# Mutating a minibinder against ubiquitin-like small modifier protein 1

The target is ubiquitin-like small modifier protein 1 from Halorussus.

Target sequence: MSARNNSDDPISVELKFYATFREEVGQKSLTRELPAQSTLAEAIADVAEEYPSLEGRLLGDDGEIRDSVRALKNGRESAEADTVLEDGDDVSFVNPIHGGSDSSVPVSERPRFTAECRPTRPRR

Starting binder: PPLEYQARMIILVESRRDEGLSEAEFRRRIEEIYANFSESVPRPLGVTVDEFYRDTLRFARSQ

Co-folded model of the target and the binder:
Amino acid sequence: MSARNNSDDPISVELKFYATFREEVGQKSLTRELPAQSTLAEAIADVAEEYPSLEGRLLGDDGEIRDSVRALKNGRESAEADTVLEDGDDVSFVNPIHGGSDSSVPVSERPRFTAECRPTRPRR
Amino acid sequence: PPLEYQARMIILVESRRDEGLSEAEFRRRIEEIYANFSESVPRPLGVTVDEFYRDTLRFARSQ
Repeated sequence: MSARNNSDDPISVELKFYATFREEVGQKSLTRELPAQSTLAEAIADVAEEYPSLEGRLLGDDGEIRDSVRALKNGRESAEADTVLEDGDDVSFVNPIHGGSDSSVPVSERPRFTAECRPTRPRR
Repeated sequence: PPLEYQARMIILVESRRDEGLSEAEFRRRIEEIYANFSESVPRPLGVTVDEFYRDTLRFARSQ
């Protein structure tokens, strides 16, 4: 490989918001142009300049994706704060928190999204 | 179910609305997700994932 920087062109990524993030952002998705080799954390920081509430919602104080948040690259692969993005990537953010105030649901009829789980035994 | 399973189901259900997935493709993606978590998550009986997710959101809204 020569010293030529054929990957210096900006990349275009789509950040998609699901569940309560959609309501908090007010949009289903945002398209951002970022420098080549940008990480997911850098993409979040970029969008947080326009939507400051997102920084506290997606990244924790340690710079990692919050435990209550899931980021999926291209709808399939879990992504982390240090995941490098490529042109045309999309990342979906969802907080599958059971509404925080969802304690009034447990007596509902079957089936339920979470109540059919029985404890699985850990592997050895 | 694990948070990642729930996250993938939420994304799939909302993506069906957004992207217009065919019934066949929607079911195939449900099966892929379920297969990745089959040791941890029992298969929902008698309902689609879409019905289950919709009922959960509707119930939370009515509170």

All structures here are computed, and the effects on binding are estimates drawn from them, untested by experiment.

## Round 1: R8W and I11D

Q: Is the R8W, I11D variant predicted to bind the target more tightly than the starting design does?

A: No, less tightly. In the binder's first helix, a positive side chain becomes a bulky aromatic and a hydrophobic one becomes acidic. Neither design can be placed reliably on the target, so no contact explains the loss. We keep the starting design.

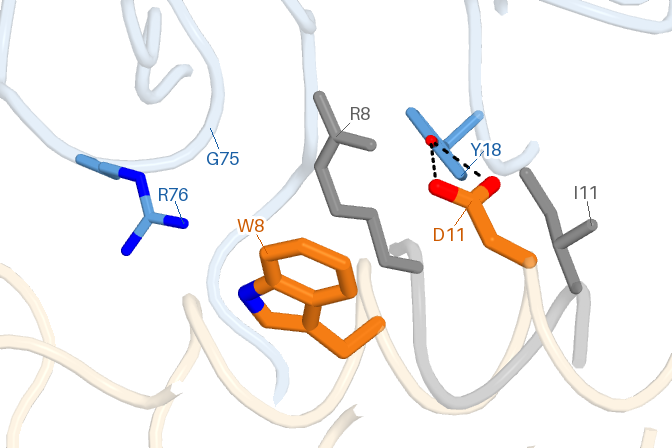
R8W and I11D near target Y18, G75 and R76, with the old binder laid onto the new pose, old side chains gray, new ones orange and target residues blue. These views use one predicted model apiece and draw its polar contacts as dashes; the text counts only contacts that most of the models share.

## Round 2: I10L and L45I

Q: True or false: I10L with L45I changes predicted binding very little.

A: True. Isoleucine and leucine trade places between the binder's first helix and a loop, altering branching while keeping size. The binding pose remains uncertain, and neither mutation is kept.

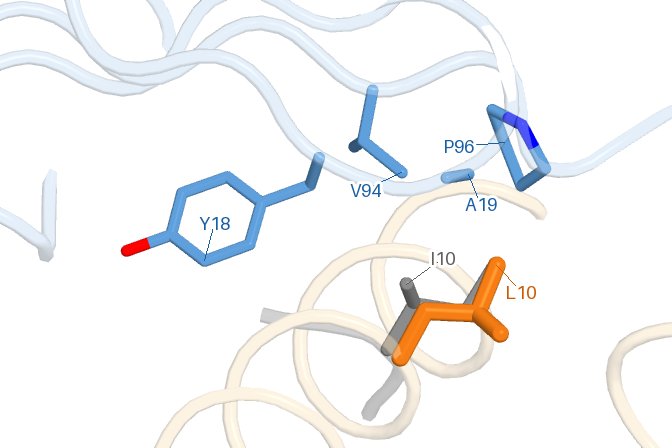
I10L with target Y18, A19, V94 and P96.

## Round 3: L3V and V47L

Q: Would we expect better or worse binding after L3V and V47L?

A: Neither, it should be similar. One hydrophobic side chain shrinks in the binder's first helix and another grows in a loop. There are still no dependable contacts to read, and the starting design stays.

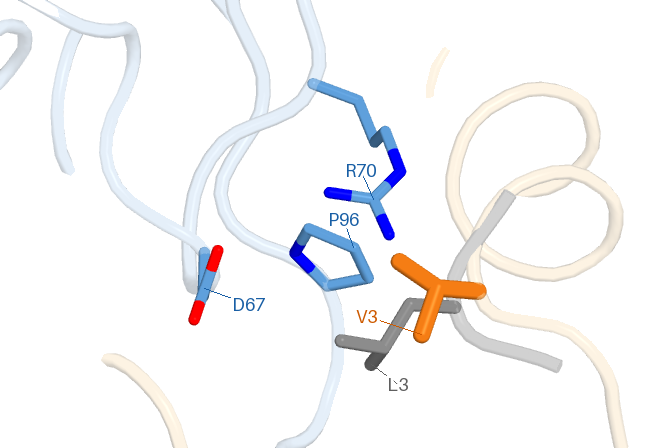
L3V with target D67, R70 and P96.

## Round 4: E14R and R17N

Q: Is the E14R, R17N variant predicted to be the better binder here?

A: No, predicted worse. The binder's first helix has one charge reversed and a neighboring one removed. Without a settled pose we cannot say why this hurts, and both mutations are dropped.

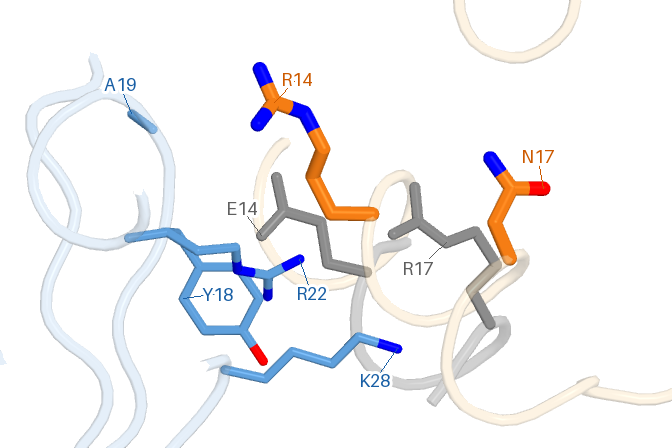
E14R and R17N with target Y18, A19, R22 and K28.

## Round 5: Y5K and D18H

Q: Following Y5K and D18H, how does the binder compare with the best design so far?

A: It is predicted to bind worse. Its first helix trades an aromatic ring for a positive charge and gives up an acid. Again the placement is too uncertain to supply a reason, so we stay with the starting design.

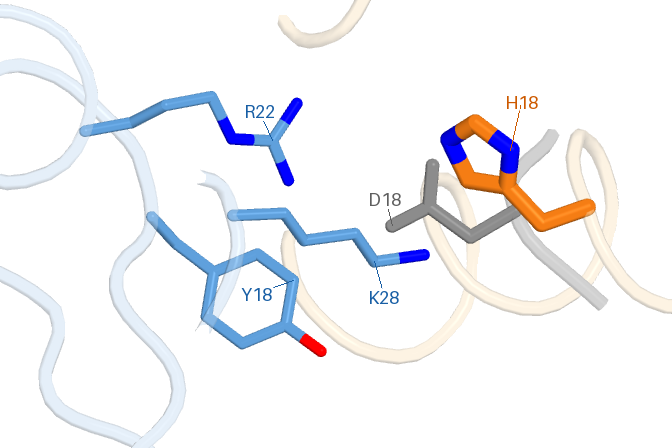
D18H with target Y18, R22 and K28.

## Round 6: Y5I and T56D

Q: Does the Y5I, T56D variant bind more tightly in the prediction?

A: No, about as tightly. The binder takes a branched hydrophobic residue in its first helix and an acid in its third, yet finds no definite position on the target. Neither mutation goes forward.

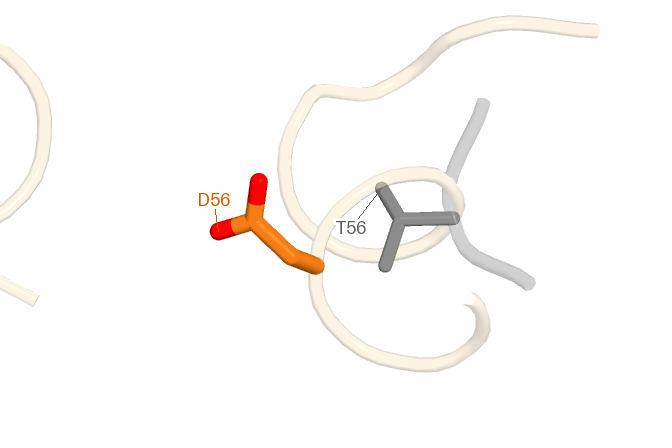
T56D, with the old binder laid onto the new pose and no target residue close enough to draw.

## Round 7: P1L and P44A

Q: True or false: compared with the best design so far, P1L with P44A makes little difference to computed binding.

A: True. Replacing two prolines in the binder's loops could loosen its backbone, but the pose stays unresolved. Both prolines remain.

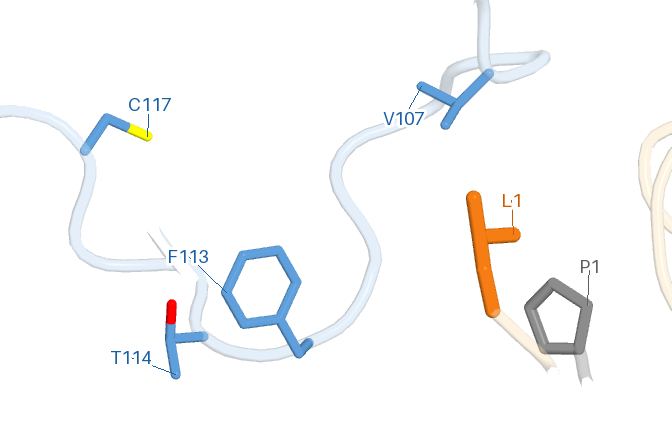
P1L with target V107, F113, T114 and C117.

## Round 8: L3K and F37W

Q: Would the binder be expected to bind better or worse after L3K and F37W?

A: Better, and a credible pose emerges. Binder K3, early in the first helix, lies against target R70 and P96. Its hydrocarbon stem may supply useful packing, although its positive charge sits near that of R70. Binder W37, in a loop, makes no consistent target contact, so any help it gives is probably indirect. We cannot separate the two mutations, and both go forward.

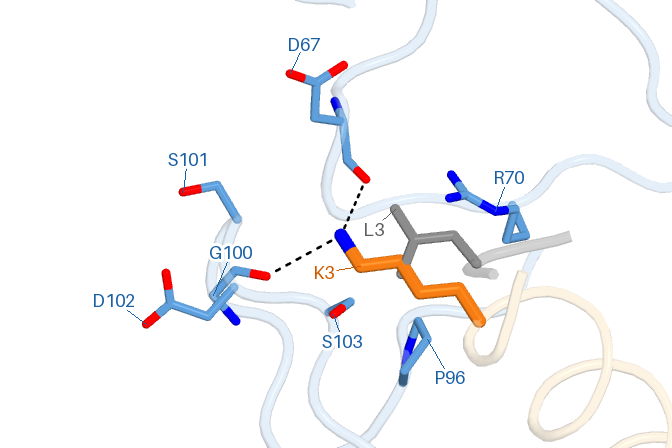
L3K with nearby target residues, including D67, R70 and P96.

## Round 9: R8K

Q: Is the R8K variant predicted to outdo the best design so far?

A: No, predicted worse. Binder R8, in the first helix, rests against target L72 and hydrogen-bonds to the backbone of target R76. With lysine, the pose becomes uncertain again. The charge is unchanged, which suggests that side-chain shape or hydrogen bonding matters here. R8K is discarded.

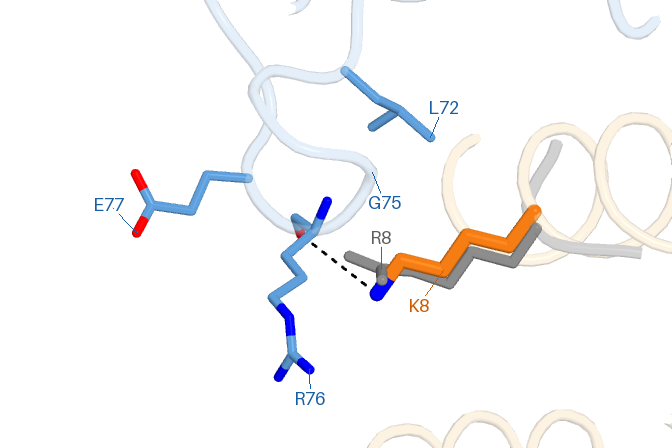
R8K with target L72, G75, R76 and E77.

## Round 10: E4I and Y5M

Q: Following E4I and Y5M, how does binding compare with that of the best design so far?

A: It is predicted to be worse. Binder E4, in the first helix, forms a salt bridge with target R70. Isoleucine still touches R70 and reaches target L72, but cannot pair with a charge. Neither tyrosine nor methionine at binder position 5 holds a lasting contact. The lost salt bridge is a plausible cause, though two residues change and the pose moves. Both mutations are dropped.

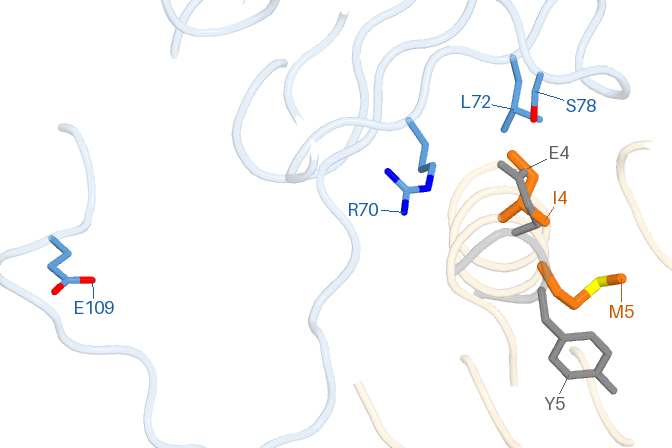
E4I and Y5M with target R70, L72, S78 and E109.

## Round 11: R58A and Q63A

Q: Is the R58A, Q63A variant computed to bind more tightly than the best design so far?

A: No, less tightly. Binder R58, in the third helix, only grazes target S108, and the binder's terminal Q63 has no regular partner. Yet the variant loses its well-defined pose. These contacts do not explain the result, and the alanines are not kept.

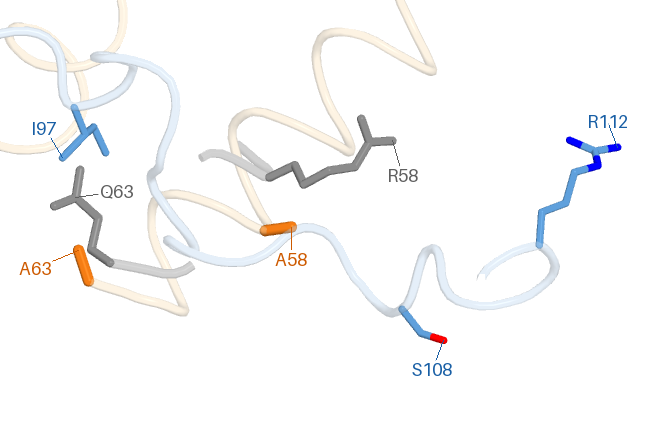
R58A and Q63A with target I97, S108 and R112.

## Round 12: R28K

Q: True or false: R28K leaves predicted binding nearly unchanged.

A: True. Neither side chain at this position in the binder's second helix engages the target consistently, and the charge is preserved. That may explain the tolerance, even though the pose shifts. We keep the arginine.

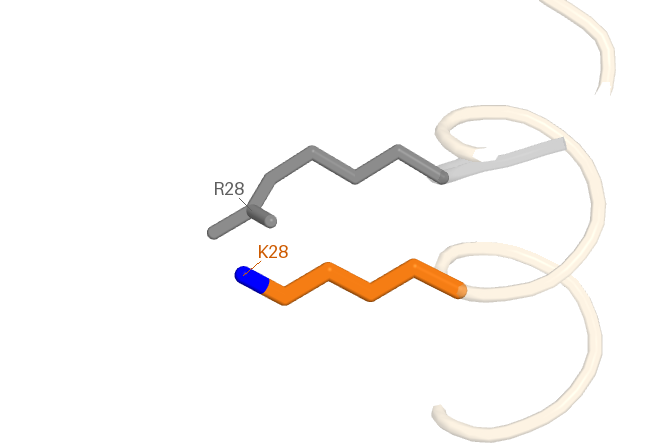
R28K, with no target residue near enough to show.

## Round 13: Q6H and S15D

Q: Should we expect better or worse binding after Q6H and S15D?

A: Better, by prediction. Both sit in the binder's first helix. Where S15 only brushes target Y18, D15 lies against it, hydrogen-bonds to it and forms a salt bridge with target K28. An acid seems well suited to that hydroxyl and amine. Meanwhile binder position 6 exchanges target P96 for I97 and the pose adjusts, so the credit cannot be assigned. Both mutations are kept.

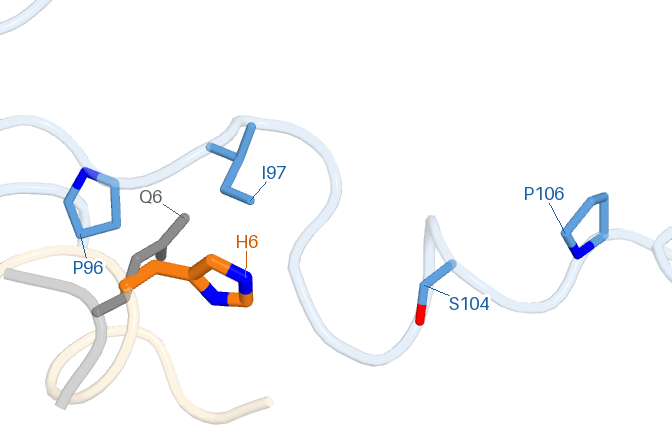
Q6H with target P96, I97, S104 and P106.

## Round 14: A7Q

Q: Is the A7Q variant predicted to be the better binder?

A: No, predicted worse. Binder A7, in the first helix, nestles among target R70, V94 and P96. Glutamine keeps those neighbors and adds a hydrogen bond to R70, while binder R8 gains contact with target R76. But the pose moves, perhaps because the longer side chain crowds a snug site. Added contacts need not mean a better fit, and alanine stays.

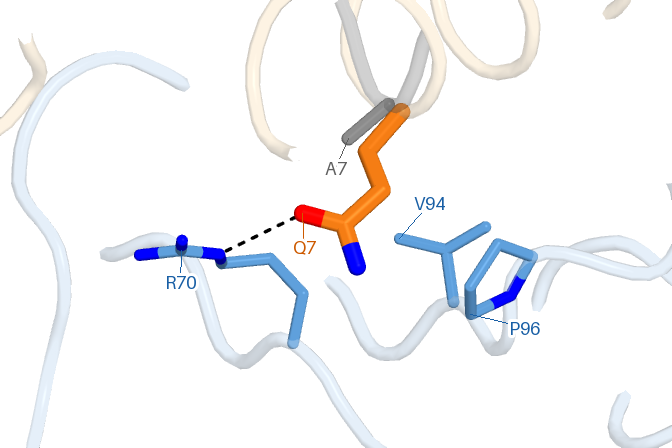
A7Q with target R70, V94 and P96, the old binder laid onto the new pose.

## Round 15: K3L and R8L

Q: Following K3L and R8L, how does the binder compare with the best design so far?

A: It is predicted to bind better. In the first helix, binder L3 keeps target R70 and P96 as neighbors and adds I97, while binder L8 meets target L72 as arginine does. Elsewhere, binder S40 gains hydrogen bonds with target S78, and binder N36 loses contact with target R76.

Leucines may suit these hydrophobic patches while easing repulsion from the target's arginines, though neither mutation is tested alone. Both go forward, returning position 3 to its starting residue.

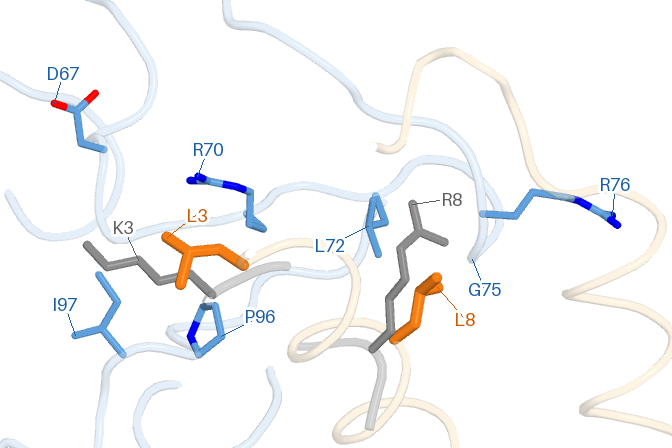
K3L and R8L with target residues including R70, L72, R76, P96 and I97.

## Round 16: I11V

Q: Is the I11V variant predicted to bind more tightly than the best design so far?

A: Yes, far more tightly. Binder I11, in the first helix, touches target Y18, S92 and V94. Valine, one carbon smaller, keeps Y18 and meets target L72 as the binder repositions. Binder I33 now contacts target R76. Binder S40 settles against target S78 but loses the hydrogen bond from its own backbone, and binder V41 leaves target E77. A smaller, still hydrophobic side chain may let the helix sit better on the target's strands. I11V is kept.

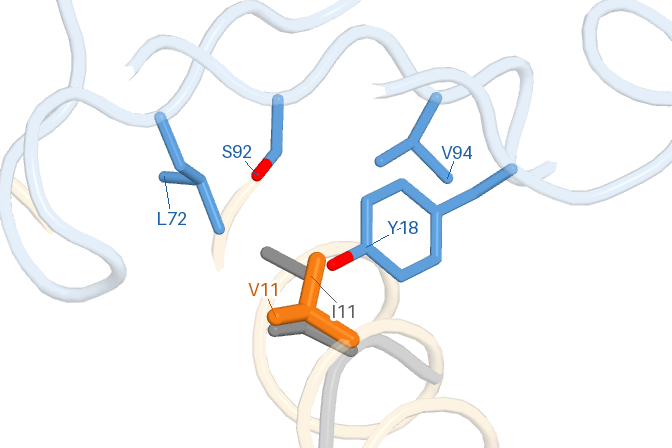
I11V with target Y18, L72, S92 and V94, the old binder laid onto the new pose.

## The design with Q6H, R8L, I11V, S15D and F37W

The best design overall, predicted to bind far better than the start: PPLEYHALMIVLVEDRRDEGLSEAEFRRRIEEIYANWSESVPRPLGVTVDEFYRDTLRFARSQ

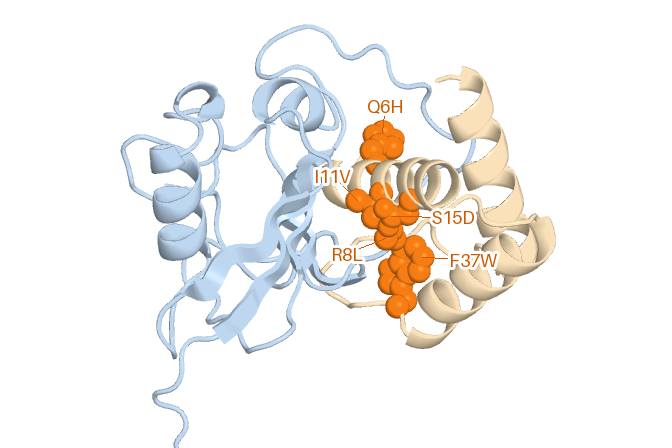
The final complex, target pale blue and binder pale orange, with side chains that differ from the start as orange spheres.

## What this target wants from a binder

The predictions favor a first helix with a compact hydrophobic face. Binder L3, A7, L8, I10 and V11 cover target Y18, R70, L72, V94, P96 and I97. Size has the most direct support: alanine beats glutamine at position 7, and valine beats isoleucine by a wide margin at position 11.

Around that face, the models favor acids. Binder E4 pairs with target R70, binder E14 with target R22, binder D18 with target R22 and K28, and binder E32 with target R76. Binder D15 hydrogen-bonds to target Y18.

Farther out, binder P2, Y5, P44 and L45 offer nonpolar surfaces to target F113. The backbones of binder R43 and L45 bond to target T114 and R112, respectively, and binder S40 bonds to target S78. These roles rest on the final model rather than on isolated mutations.

The predictions argue against lysine at binder position 8 and extra bulk at 7 or 11. Less certainly, because the mutations come in pairs, they also discourage an acid at 11, alanines at 58 and 63 together, and giving up the acids at 4, 14 and 18.